Interviewer: The target is a DUF86 domain-containing protein from the unclassified Parcubacteria group: MPLDKESIQERIGKLSQIIKLLDQYKGESEEDFLVDFTINSAAQFNLIIGIEIIVDIGSHILNELYQVRPKEYQEVITALGEQEIISKEFAVENSDMPKFRNFVIHQYEDVDMKQVHAYLQKAPNVFRKFAEYFMDLLEKQA

The starting nanobody is: DVQLQESGGGLVQAGGSLRLSCAASGSLDDAVAVGWWRQAPGKEREFVARIFMSGSIKLADSVKGRFTISIDSAENTLALQMNRLKPEDTAVYYCFAFYSRDYWGQGTQVTVSS

Backbone model:
């Protein structure tokens, strides 16, 4: 099955833009972030979009190359590790990423911005590693 | 729209060295990935080396220990230092940069004589 390489590349490009924004947002202290509704809302939104991009790319790859169709976002990360598209260690470390996305989406007024700020500190590097894994896969399909 | 221009190719005897350079119209530090591919006559284009936005470097197995890739941020150029060249390294070398789509240079010929 042909993989839609150009569509994946476009999504990786968008992920890169999100990563740069998150790098900027994580620069605020926790104290300032909690009351900076402009920045904490933008960080929340961009974290969600970044996770969705990663899951969408992962799901497409699993379906087209491995005929694996996880029904839950959480299963996508685990399946990527099982197929060795990402390392098993990295998959375990990040298997809860989709749960974080669900937590953020469901309860804006109940969202604990301390948890958002904490994840923001690690998310840019996590997202970069996913992007690199996906680029490595695209190179193999060339 | 990013433009890439390679330089530094040429003829060299086996065991020699060359340094390829690629000038870019856009910031290389902002790219998702930058690197080099090569194509020998009658063969498919093959991966040589890449720097990813994480700073991670990947080299093809055939060039590990012989080639080094780097970015000069001040001059906004991508370099490929090629040492201990072999006749098998003879190819047209292409600079690439990926932002949201691929950009490619025109290529520079490297010829390694035995």
């Amino acid at each position: 099955m042909p993989l839609d390489k150009e569509s994946i590349q476009e999504r990786i490009g968008k992920l890169s833009q999100i990563i740069k924004l998150l790098d900027q947002y994580k620069g605020e202290s926790e104290e300032d972030f909690l009351v900076d509704f402009t920045i904490n809302s933008a960080a929340q939104f961009n974290l969600i979009i970044g996770i969705e991009i990663i899951v969408d790319i992962g799901s497409h790859i699993l379906n087209e190359l491995y005929q694996v169709r996880p029904k839950e976002y959480q299963e996508v990360i685990t399946a990527l590790g099982e197929q060795e598209i990402i390392s098993k260690e990295f998959a375990v470390e990040n298997s809860d990423m989709p749960k974080f996305r669900n937590f953020v989406i469901h309860q804006y007024e109940d969202v604990d911005m301390k948890q958002v700020h904490a994840y923001l500190q690690k998310a840019p590097n996590v997202f970069r590693k996913f992007a690199e894994y996906f680029m490595d896969l695209l190179e193999k399909q060339a | 729209d990013v433009q890439l221009q390679e330089s530094g190719g040429g003829l060299v005897q086996a065991g020699g060295s060359l340094r390829l350079s690629c000038a870019a119209s856009g910031s290389l530090d902002d790219a998702v990935a930058v690197g080099w591919w090569r194509q020998a006559p009658g063969k498919e284009r093959e991966f040589v080396a890449r720097i990813f936005m994480s700073g991670s470097i990947k080299l093809a197995d055939s060039v590990k220990g012989r080639f080094t890739i780097s970015i000069d941020s001040a001059e906004n150029t991508l370099a490929l230092q090629m040492n201990r060249l072999k006749p098998e390294d003879t190819a047209v070398y292409y600079c690439f940069a990926f932002y949201s789509r691929d950009y490619w240079g025109q290529g520079t010929q490297v010829t390694v004589s035995s």

Designer: Every structure and outcome here is computed, and none is measured.

Interviewer: Numbering the nanobody sequentially, do V to I at position 32 and F to Q at position 52 improve binding, or are they a liability?

Designer: They're a large predicted liability. Originally, V32 rests on target I12, and F52 on target A131, E132 and M135. The variant has no reliable placement. Polar glutamine may cover that patch poorly, or isoleucine may crowd it.

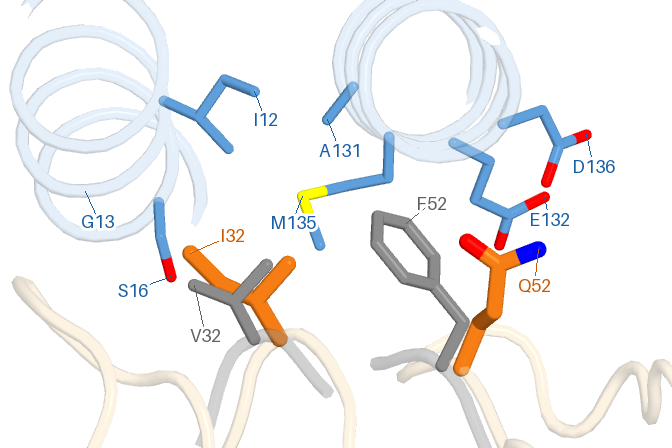
F to Q at position 52 and V to I at position 32, old side chains gray and new orange, with target I12, E132 and M135 in blue. Dashes in these pictures mark polar contacts in a single prediction; the description keeps to bonds found in a majority of the models.

Interviewer: Is binding lower or higher after F to Y at position 52 and M to W at position 53?

Designer: Higher, as modelled, and both enter the working design. Y52 keeps a ring against target E132 and M135 and adds hydrogen bonding to D136 and the E132 backbone. Where M53 touched target S16 and R128, the broader W53 also reaches I19, A131 and E132, and hydrogen-bonds to the R128 backbone. Together they seem to outweigh losses elsewhere, including binder R50's salt bridge to target E132.

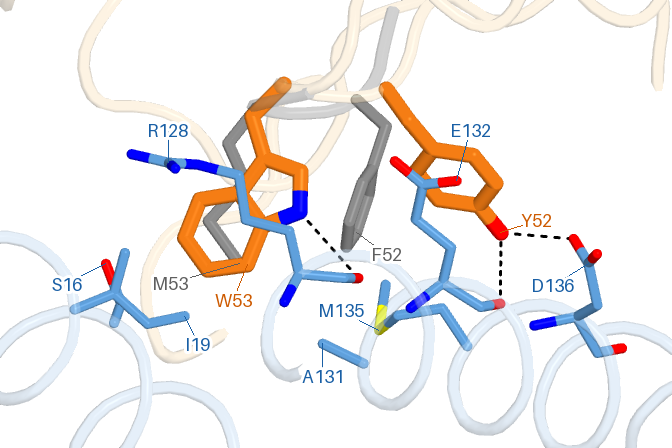
M to W at position 53 and F to Y at position 52, with target I19, R128 and D136.

Interviewer: Would you expect S to G at position 100 and D to S at position 102 to help engagement?

Designer: Yes, they should help, and both carry forward. The contacts don't explain why: position 100 still only grazes target Q9, E10 and G13, while position 102 loses its hydrogen bond to Q9.

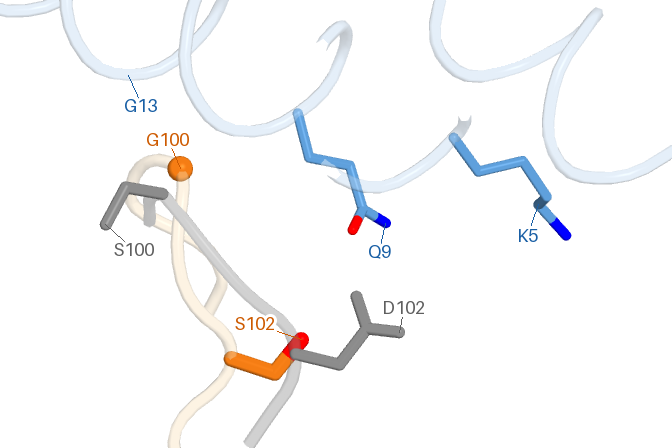
S to G at position 100 and D to S at position 102, with target K5, Q9 and G13.

Interviewer: Should I prioritize W to L at position 53 with G to S at position 100?

Designer: No, predicted binding falls sharply, and no convincing complex forms. Leucine probably cannot span target I19 and R128 as tryptophan does, though restoring serine may also hurt.

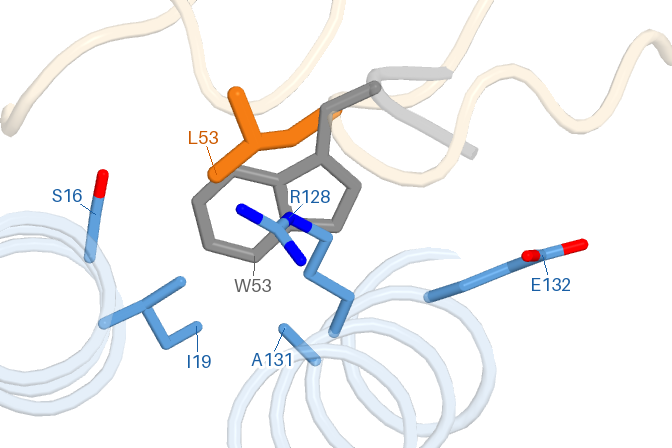
W to L at position 53, with target S16, I19 and R128.

Interviewer: Do S to R at position 54 and G to Y at position 100 push affinity up or down?

Designer: Far down in the prediction, leaving the binder's placement uncertain. S54 hydrogen-bonded to target E132, and G100 lay near target G13. Either spot may lack room for a large side chain.

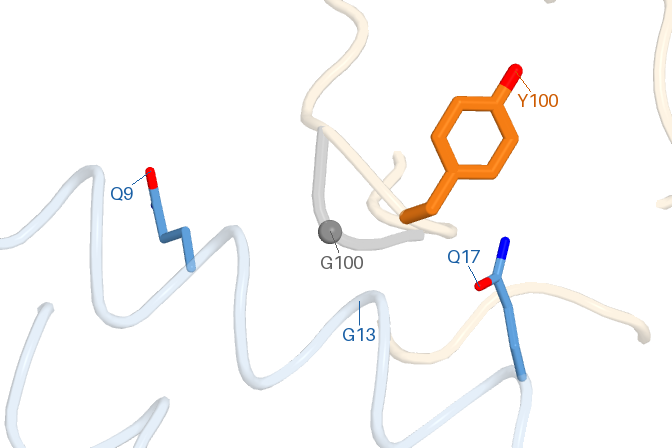
G to Y at position 100, with target Q9, G13 and Q17.

Interviewer: Are R to K at position 50 and Y to L at position 52 an improvement or a liability?

Designer: A serious predicted liability, with no dependable new contacts. Lysine keeps the charge but may not preserve R50's salt bridge to target E139, and leucine lacks tyrosine's hydroxyl for bonding to target D136.

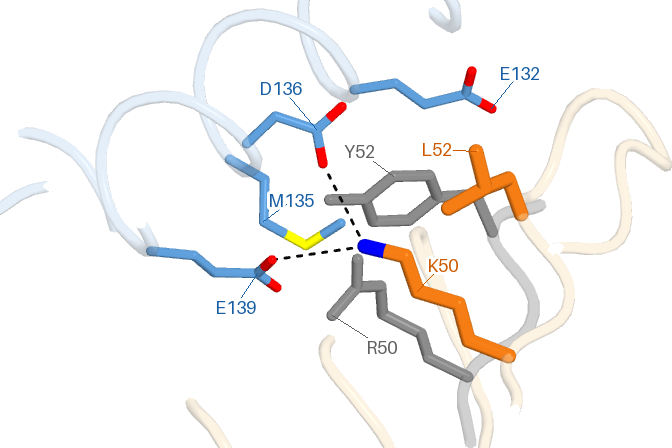
Y to L at position 52 and R to K at position 50, with target D136 and E139.

Interviewer: Is binding lower or higher after W to M at position 53 and G to S at position 100?

Designer: Much lower, as computed. M53 retains target S16 and R128 but gives up I19, A131, E132 and the backbone hydrogen bond. Binder D30 also loses packing against target K20, and binder S54 its backbone bond to target E132. Position 100 stays peripheral, so I suspect the missing tryptophan, though this trial doesn't isolate it.

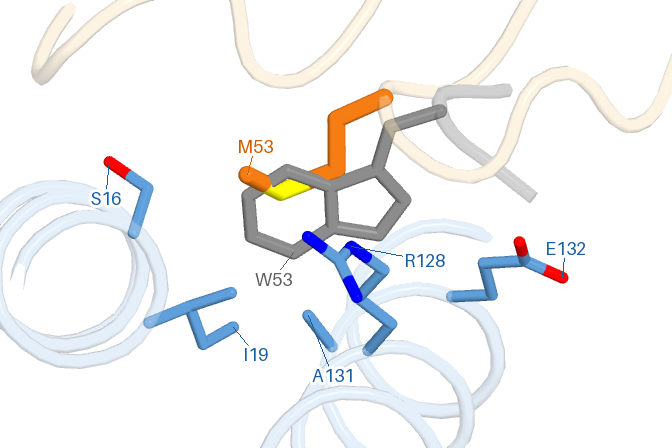
W to M at position 53, with target I19, R128 and A131.

Interviewer: Would F to G at position 98 and G to T at position 100 help engagement?

Designer: No, I'd expect them to hinder it badly. The binder finds no clear seat. Glycine removes the ring that lay against target Q9 and M135, and branched threonine may restrict the loop.

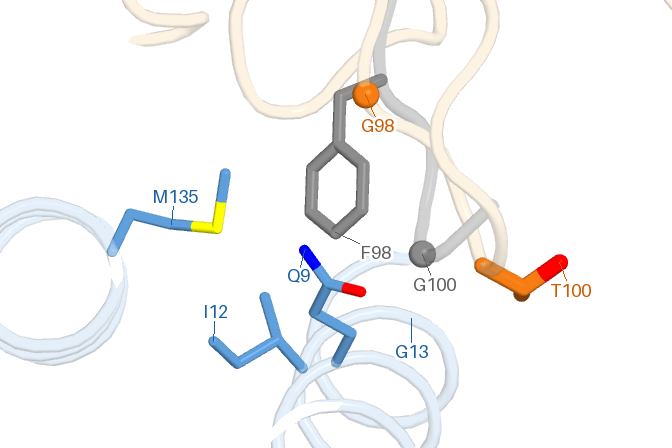
G to T at position 100 and F to G at position 98, with target Q9 and M135.

Interviewer: Should I prioritize Y to F at position 52 with W to L at position 53?

Designer: No, modelled binding drops steeply, without a trustworthy arrangement. Phenylalanine lacks the hydroxyl for target D136, and leucine the ring NH for target R128's backbone. Since the starting design accommodates F52, leucine is the likelier problem.

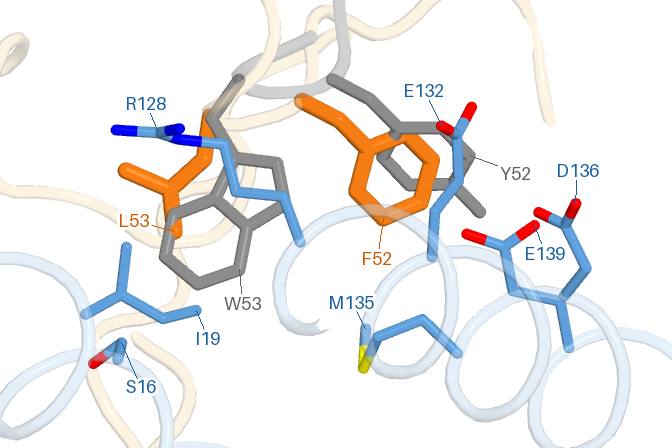
W to L at position 53 and Y to F at position 52, with target R128 and D136.

Interviewer: Which way do R to Q at position 50 and F to W at position 98 push affinity?

Designer: Strongly up in the prediction, so both join the working design. Q50 gives up the salt bridge to target E139 and only brushes M135 and D136. Where F98 met target Q9 and M135, W98 lies against I12, M135, L138 and E139, hydrogen-bonding to E139. The binder shifts, bringing its V32 against target A131 and E132, and its D30 into a hydrogen bond with target S16. The larger ring plausibly fills this hydrophobic patch better, but either substitution could drive the shift.

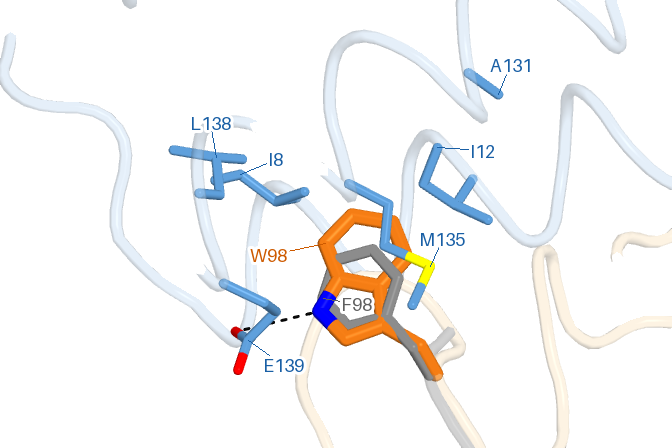
F to W at position 98, the old binder overlaid on the new pose, with target I12, M135, L138 and E139.

Interviewer: Do Y to I at position 52 and K to D at position 58 improve binding, or are they a liability?

Designer: A major predicted liability, with no credible docking. Y52 hydrogen-bonded to target D136, and K58 formed a salt bridge with it. Isoleucine's side chain can do neither, and aspartate probably repels it.

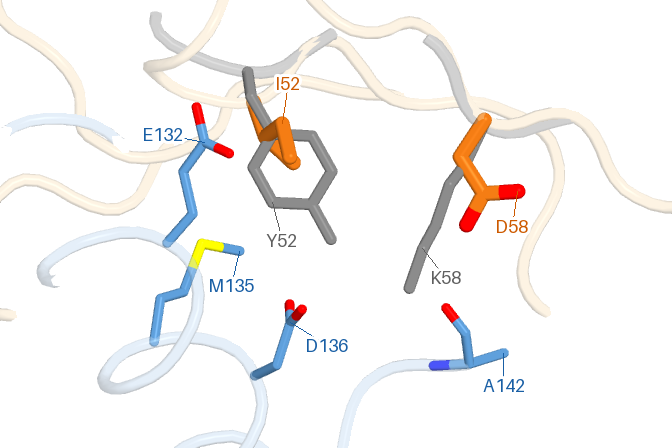
Y to I at position 52 and K to D at position 58, overlaid on the earlier pose, with target E132 and D136.

Interviewer: Is binding lower or higher after D to A at position 30 and W to L at position 53?

Designer: Far lower, as modelled, and the new contacts are unresolved. Alanine cannot keep D30's bonds to target S16 and K20, while leucine replaces a ring that now also reaches target L15.

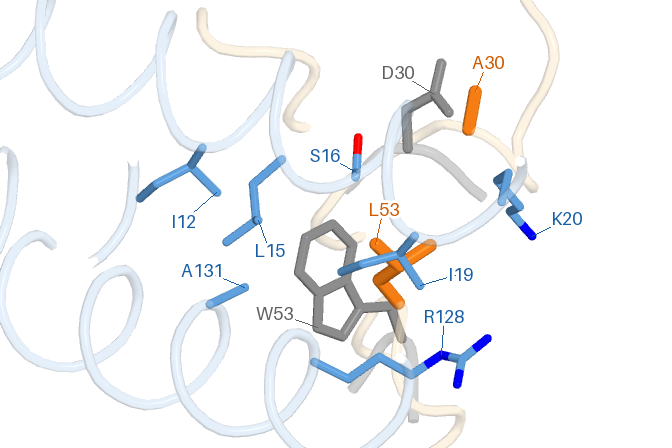
W to L at position 53 and D to A at position 30, with target L15, S16 and K20.

Interviewer: Would you expect D to E at position 30 and Y to K at position 52 to help?

Designer: No, I'd expect much weaker engagement. E30 keeps the salt bridge to target K20 but loses the S16 hydrogen bond. K52 replaces tyrosine's hydrogen bond to target D136 with a salt bridge, and binder F96 leaves target M135. Charge pairing apparently doesn't make up for these losses.

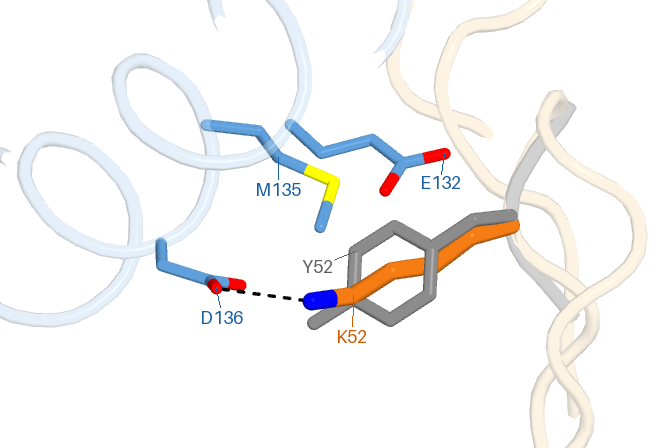
Y to K at position 52, with target E132, M135 and D136.

Interviewer: Should I prioritize W to L at position 53 with S to D at position 102?

Designer: No, predicted binding falls heavily, with no settled placement. Tryptophan's broad coverage goes again, and where S102 skimmed target E139, aspartate could bring like charges together.

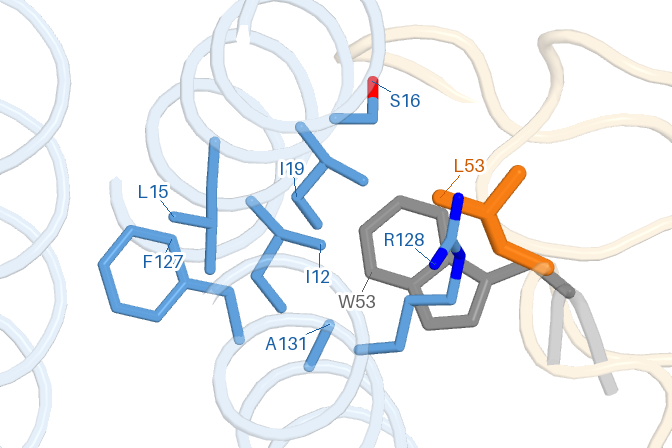
W to L at position 53, with target L15, I19 and R128.

Interviewer: Do Q to W at position 50 and Y to F at position 99 move affinity up or down?

Designer: Far down, as computed, and the complex is uncertain. Tryptophan may not fit where Q50 lightly met target M135 and D136. Y99 leaned on target Q9, and its hydroxyl may matter too.

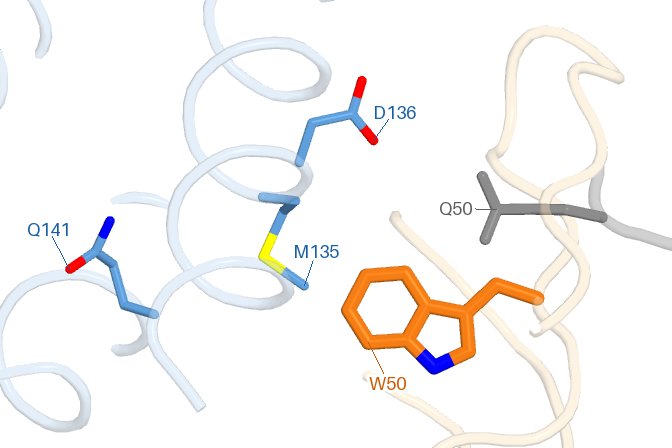
Q to W at position 50, with target M135, D136 and Q141.

Interviewer: Which design comes out best?

Designer: The working design from trial 10, predicted to bind far better than the start: DVQLQESGGGLVQAGGSLRLSCAASGSLDDAVAVGWWRQAPGKEREFVAQIYWSGSIKLADSVKGRFTISIDSAENTLALQMNRLKPEDTAVYYCFAWYGRSYWGQGTQVTVSS

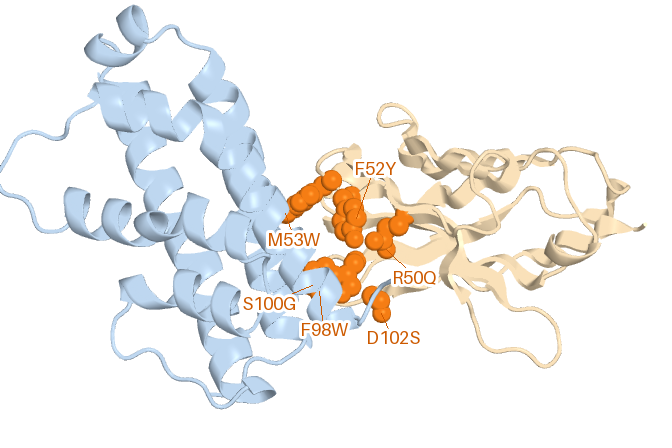
The final complex, target pale blue and binder pale orange, with side chains that differ from the start as orange spheres.

Interviewer: What does this target want from a binder?

Designer: The predictions favor large aromatics that both cover its helices and donate hydrogen bonds: W53 against target I19 and R128, W98 against target I12, M135, L138 and E139, and Y52 at target E132 and D136. Around them, they favor D30 facing target S16 and K20, compact hydrophobic V32 against target I12 and A131, small polar S54 at target E132, and positive K58 at target D136. Binder Q50, G100 and S102 sit at the margins.

They disfavor variants that replace those aromatics with smaller or flexible residues, add bulk at binder positions 54 or 100, put tryptophan at 50, or place acids near target D136 and E139. Because the substitutions come in pairs, each individual preference remains an inference.